The target was a nucleotidyltransferase family protein from bacteria.

Target sequence: MFLNKVCDALQTDQIPYAVVGGYAVALHGAPRGTLDVDFVIQWTLDNLIKTEKALKGLGLVSRIPVDAQSVFNFRDEYILQRNLIAWNFYDPINPSHQVDIIINYDLKGSSTKTVKTSYGSLKVLSKKDLITMKKASGRPQDLEDVKSLEST

Starting minibinder sequence: GPSKEAREEVVKMLKKLEEKFRERVEKLPEKEQRELEEYFDWFHWAIYFTEKGKIKEALEWIKDLLEVAKEHPEVGDEEFVKVFEEIIKKLTQ

Predicted starting complex, target first:
Amino acid sequence: MFLNKVCDALQTDQIPYAVVGGYAVALHGAPRGTLDVDFVIQWTLDNLIKTEKALKGLGLVSRIPVDAQSVFNFRDEYILQRNLIAWNFYDPINPSHQVDIIINYDLKGSSTKTVKTSYGSLKVLSKKDLITMKKASGRPQDLEDVKSLEST
Amino acid sequence: GPSKEAREEVVKMLKKLEEKFRERVEKLPEKEQRELEEYFDWFHWAIYFTEKGKIKEALEWIKDLLEVAKEHPEVGDEEFVKVFEEIIKKLTQ
Repeated sequence: MFLNKVCDALQTDQIPYAVVGGYAVALHGAPRGTLDVDFVIQWTLDNLIKTEKALKGLGLVSRIPVDAQSVFNFRDEYILQRNLIAWNFYDPINPSHQVDIIINYDLKGSSTKTVKTSYGSLKVLSKKDLITMKKASGRPQDLEDVKSLEST
Repeated sequence: GPSKEAREEVVKMLKKLEEKFRERVEKLPEKEQRELEEYFDWFHWAIYFTEKGKIKEALEWIKDLLEVAKEHPEVGDEEFVKVFEEIIKKLTQ
């Protein structure tokens, strides 16, 4: 499972992370089909550098010509000027294998839940914090996910 | 690093390239227009970081735009490539 491969790499390098997005909804038991891998980290330069290194170690490459230093230093510009909230990495040999670092969220101060899957354990953003995150985003799918999460 | 005057000249050159890129993209089928739409953001970052004197960042975006021009003959040509190469030279002097 590609999701578990990404999470294991982050855990091995001791990067505080949590799965978010559609996979997080599904991992909390709400109905949701998704192939997207989205995660947040505790936002520090060291953690972002470690994250870039871990993803590159899996054979993934950045879709845009930035490195962790520039993303960290110019985070606000990227978000505010062109709504770049997801830093994408993909496998050039198997492009369906891709992952987003969500850069407009800091895991610091949030809670995670460990979820056991048949492929291993992984960290997911707590249901409460996931609902808060999706309400702040406010896209139609995010609000639908909030309704589903509140029913579980 | 490059003077304010050199950076202003490069910004003018980048804006001219972006204008030509836009004119050519607009003539393509809608599907191809959508596939190339992200490169307007790349022009934005190339210009922004050049104006701010963040030359490392500017060059990374400019070098990737140069590769886009080489890979997409429908919107890039030999003159595009030559102008990008001149920009890189001006920013690295």

All structures and effects on binding were computed predictions rather than measurements.

The first variant, W61F in binder helix 3, scored far below the starting design, which served as the baseline. W61 had rested against target I64, P65, V66 and Y78 and hydrogen-bonded to Y78. Phenylalanine has a smaller ring and no hydrogen-bond donor, and either loss may have mattered, but the variant could not be placed reliably on the target.

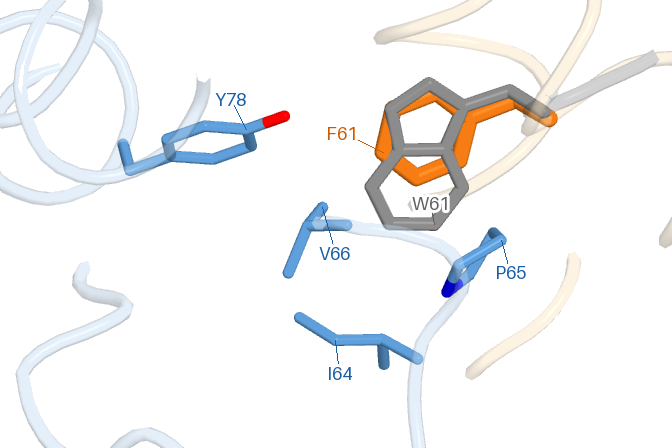
W61F overlaid on the baseline pose, with the old side chain in gray, the new one in orange and target I64, P65, V66 and Y78 in blue. The close-ups each come from a single predicted structure, whose polar contacts are dashed; a bond that most other predictions lack is treated as absent in the text.

W45F, in binder helix 2, was predicted to be very harmful. The tryptophan had lain across a helical patch formed by target E77, Y78, Q81 and R82. No dependable pose emerged with phenylalanine, whose smaller ring probably covered too little of this patch.

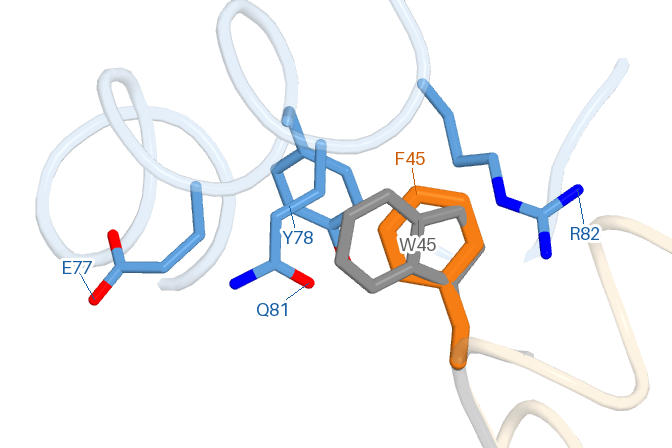
W45F superimposed on the baseline pose beside target E77, Y78, Q81 and R82.

W61Q also fell far below the baseline, and its position on the target was uncertain. Glutamine can donate a hydrogen bond, but it lacks the broad nonpolar face that W61 had offered to target I64, P65 and V66. A donor alone thus appeared no more sufficient than a plain aromatic ring.

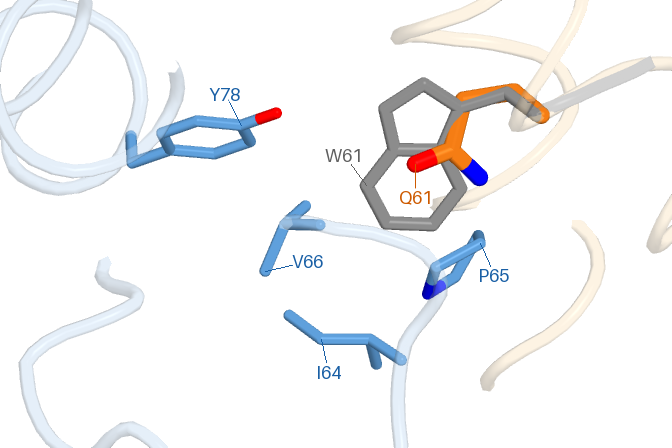
W61Q laid onto the baseline pose with target I64, P65, V66 and Y78.

E60Q, in helix 3, scored above the baseline and was carried forward. E60 had only grazed target P65, whereas Q60 settled against it. The edit also removed a negative charge near target D67 with little change in size, so relief of repulsion may have contributed alongside the closer fit.

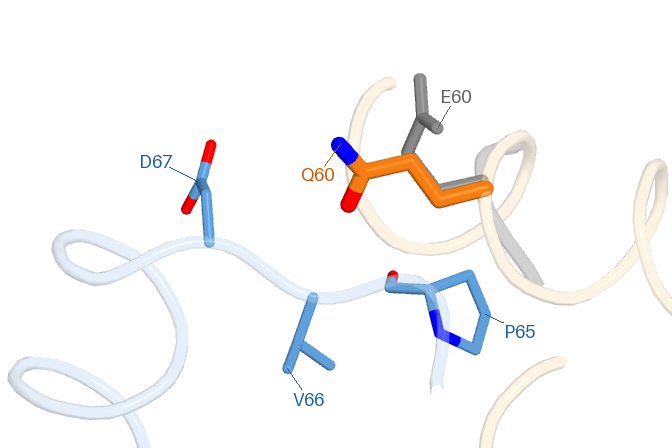
E60Q beside target P65, V66 and D67.

On this new baseline, E57W in helix 3 was predicted to be strongly harmful. Tryptophan retained the contact with target F74 and reached S70, while binder W42 gained contact with target P65. However, binder K56 lost its salt bridge to target D67, Q60 its packing against P65, and W61 its hydrogen bond to Y78. The bulky, uncharged ring seemed to unsettle its neighbours.

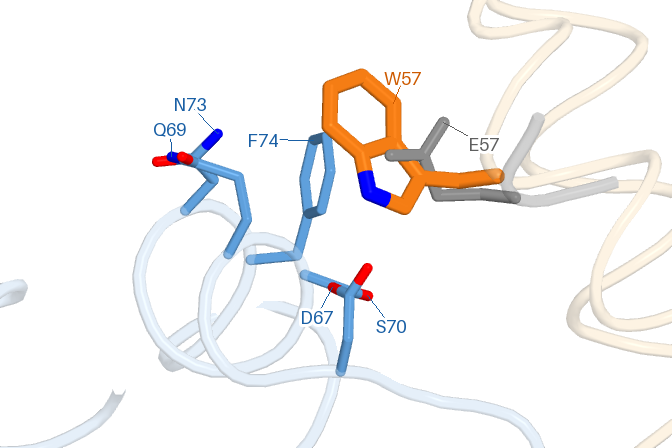
E57W among target D67, Q69, S70, N73 and F74.

The W45N variant scored far below the baseline. Its modelled placement was too uncertain to assign contacts, but a short polar amide would be expected to leave exposed much of the surface that tryptophan had covered, including the ring of target Y78.

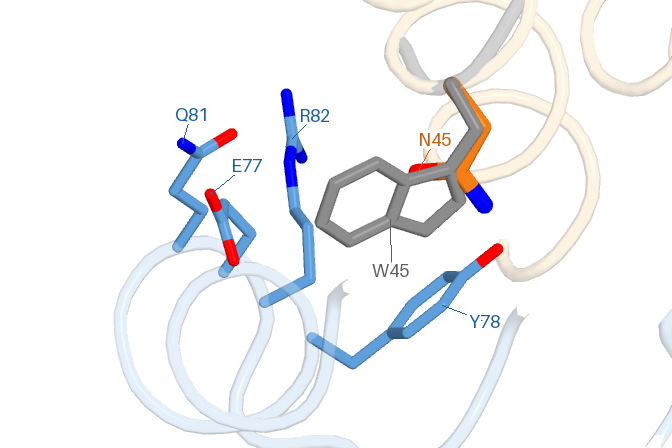
W45N overlaid on the baseline pose near target E77, Y78, Q81 and R82.

A large harmful effect was predicted for H44N in helix 2. H44 had hydrogen-bonded to target Q81 and R82, whereas N44 merely leaned against R82. Binder D41 also lost its packing and salt bridge with R82, suggesting that the histidine helped organize this polar cluster. Elsewhere, binder Q60 traded target P65 for a hydrogen bond to D67, and binder W42 picked up P65.

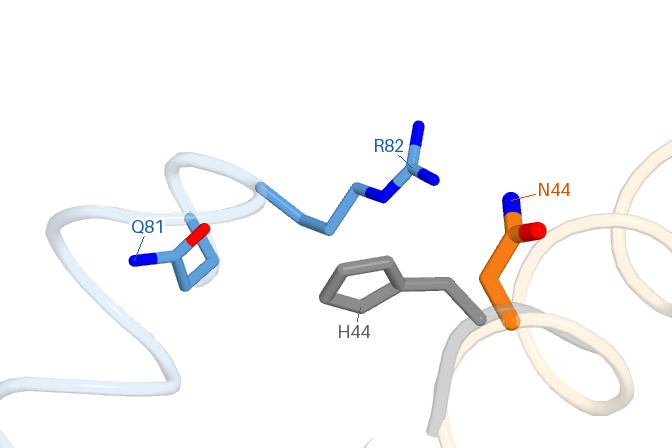
H44N next to target Q81 and R82.

W45V scored far below the baseline and gave no trustworthy model of the complex. Valine is nonpolar, but it is short and its branching is less favourable in a helix. Together with the other edits at position 45, this implied a need for a large, flat surface rather than hydrophobicity alone.

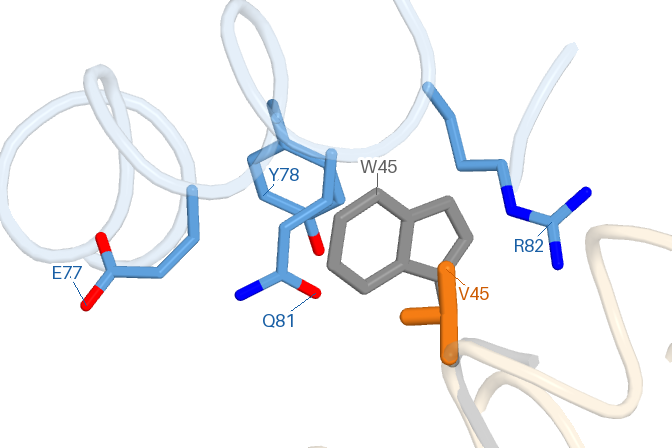
W45V superimposed on the baseline pose with target E77, Y78, Q81 and R82.

K54H, in the binder loop between helices 2 and 3, was predicted to be helpful and joined E60Q in the baseline. Both lysine and histidine touched target F74, but a compact aromatic ring may suit that phenyl group better than a flexible, charged chain. Binder E57 also gained a hydrogen bond to target S70, so part of the benefit may have been indirect.

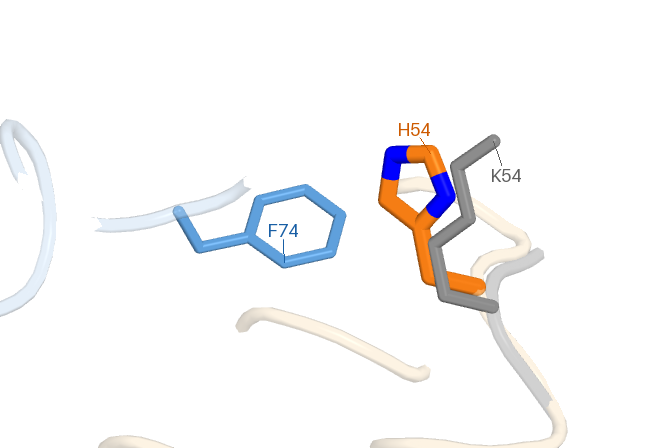
K54H beside target F74.

E57N scored below the E60Q+K54H baseline. Asparagine preserved the hydrogen bond to target S70 and the contact with F74, but no longer packed against S70. As with E57W, the salt bridge between binder K56 and target D67 disappeared, hinting that an acidic residue at position 57 helped to position the adjacent lysine.

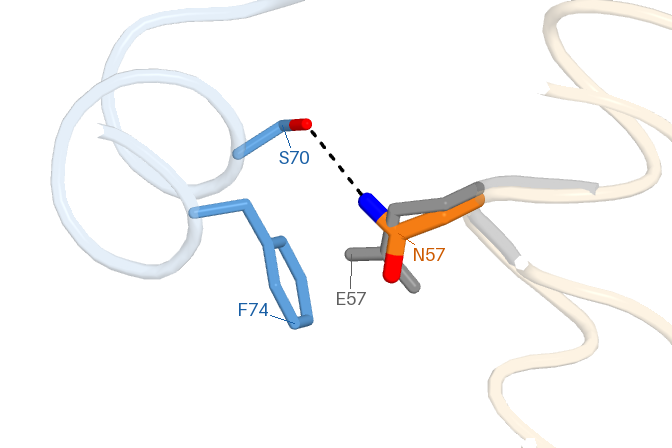
E57N with target S70 and F74.

Q60R was predicted to be harmful. Arginine stayed against target P65 and formed a salt bridge with D67, but binder K56 lost its own bridge to that aspartate. Binder H44 also lost its hydrogen bond to target Q81, while binder E57 gained one to target Y78. The two positive side chains may have competed for D67, so that the new ion pair only replaced an existing one.

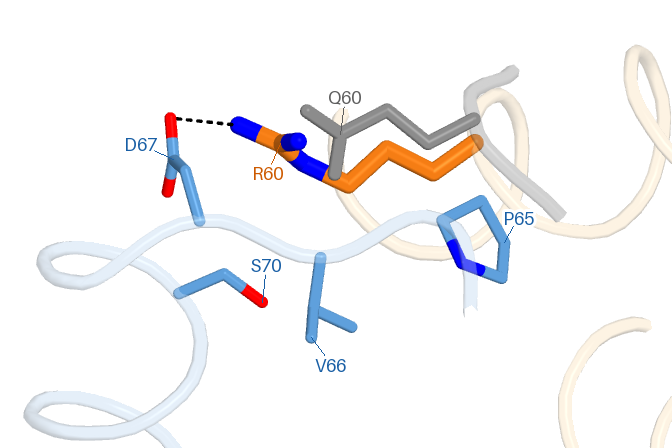
Q60R near target P65, V66, D67 and S70.

W45F, repeated on the E60Q+K54H design, again scored far below the baseline. This time the complex could be interpreted: F45 touched target Y78, Q81 and R82 but no longer reached E77, consistent with incomplete coverage by the smaller ring. Binder H44 lost its hydrogen bond to target R82 and binder E57 its packing against target S70, while binder Q60 left target P65 to hydrogen-bond with S70.

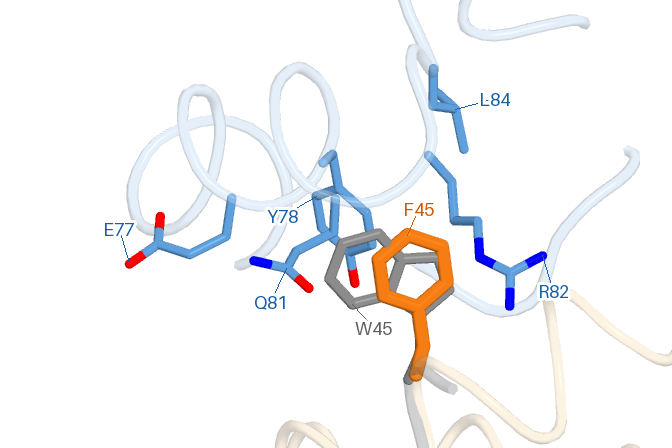
W45F among target E77, Y78, Q81, R82 and L84.

With F49W in helix 2, the design scored below the baseline. Tryptophan kept the phenylalanine's contacts with target F74 and Y78, extended to E77 and hydrogen-bonded to Y78. Meanwhile, binder H44 lost its hydrogen bond to target Q81, and binder Q60 exchanged packing against target P65 for a hydrogen bond to S70. The larger ring may have crowded a site that phenylalanine already filled.

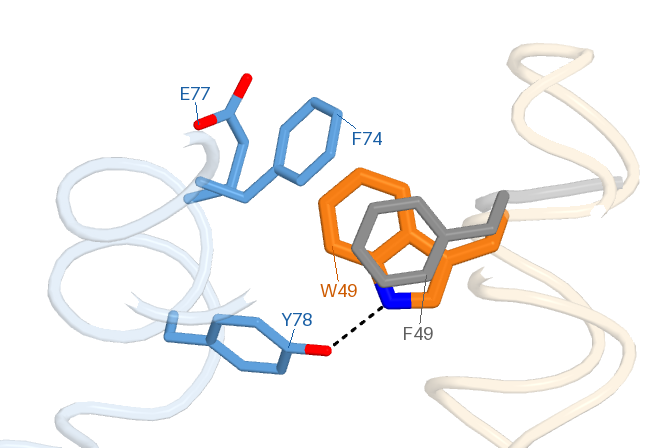
F49W beside target F74, E77 and Y78.

D64G, in binder helix 3, scored above the baseline and was retained. D64 had pressed against target P65, which glycine scarcely reached. Binder Q60 shifted from P65 to a hydrogen bond with target S70, and binder E57 stopped packing against S70. These contacts did not explain the gain, particularly as glycine tends to destabilize helices. One possibility was that holding a charged carboxylate against the nonpolar proline had been costly.

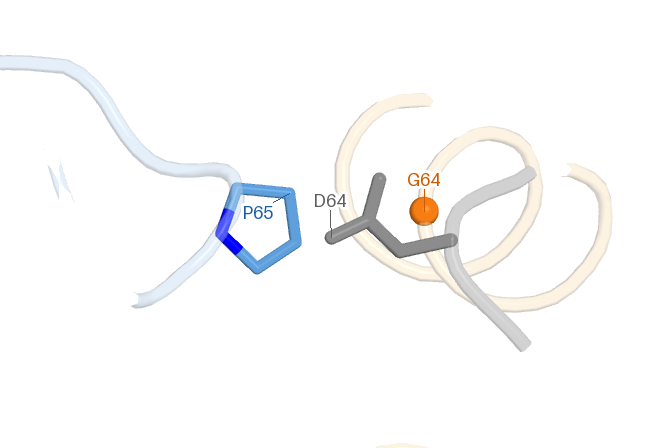
D64G next to target P65.

E57D was predicted to be harmless, scoring about level with the baseline, and was not carried forward. Aspartate maintained contact with target F74 and hydrogen-bonded to S70, while binder Q60 lost its bond to that serine. Unlike tryptophan and asparagine, it preserved the salt bridge from binder K56 to target D67, which suggested that charge mattered more than length at position 57.

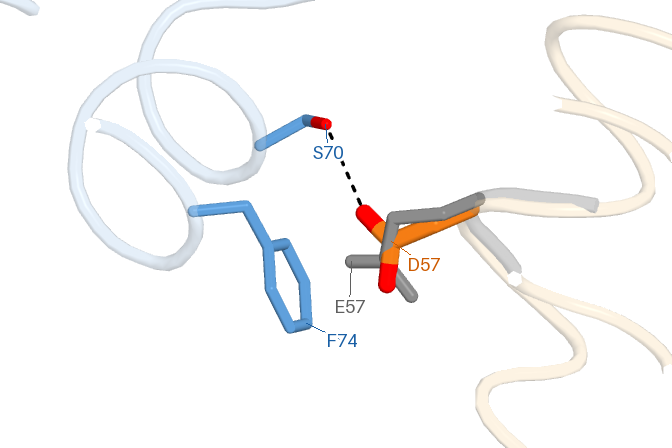
E57D with target S70 and F74.

The best design was E60Q+K54H+D64G, which scored far above the starting design and had a confidently predicted interface.

Final sequence: GPSKEAREEVVKMLKKLEEKFRERVEKLPEKEQRELEEYFDWFHWAIYFTEKGHIKEALQWIKGLLEVAKEHPEVGDEEFVKVFEEIIKKLTQ

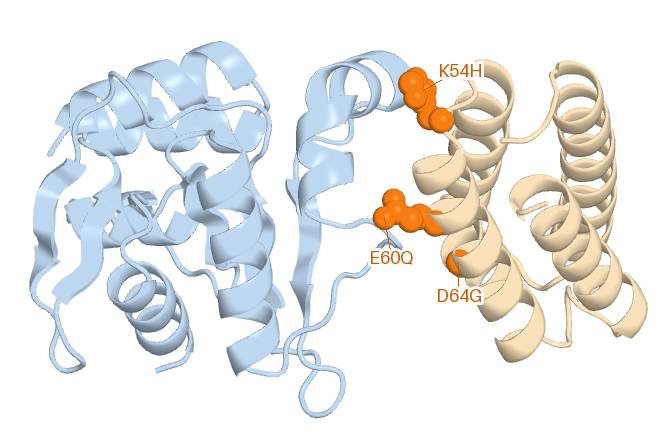
The final complex, with the target in pale blue, the binder in pale orange and the E60Q, K54H and D64G positions as orange spheres.

Overall, the predictions favoured a binder with an aromatic core surrounding target Y78. Binder W45 covered the target helix at E77, Y78, Q81 and R82, while binder W61 spanned the target loop from I64 to V66 and hydrogen-bonded to Y78. Both positions appeared to need tryptophan, since every replacement tried was predicted to be very harmful. Against target F74 and Y78, by contrast, binder position 49 did better with phenylalanine. Binder W42 and Y48, which were not varied, extended the core over the target loop and helix, respectively.

Around this core, the predictions favoured histidine at binder position 44, bonding to target Q81 and R82 beside the salt bridge from binder D41 to R82. Next to target F74, they preferred histidine to lysine at position 54 and an acidic side chain of either length at 57. Facing the target loop, they favoured neutral glutamine at 60, which ultimately hydrogen-bonded to target D67 and S70, and glycine over aspartate at 64. The changes to avoid were shrinking W45 or W61, adding bulk at 49 or 57, and disturbing the hydrogen bonds of binder H44 or the pairing of binder K56 with target D67, even when the edit brought new contacts of its own.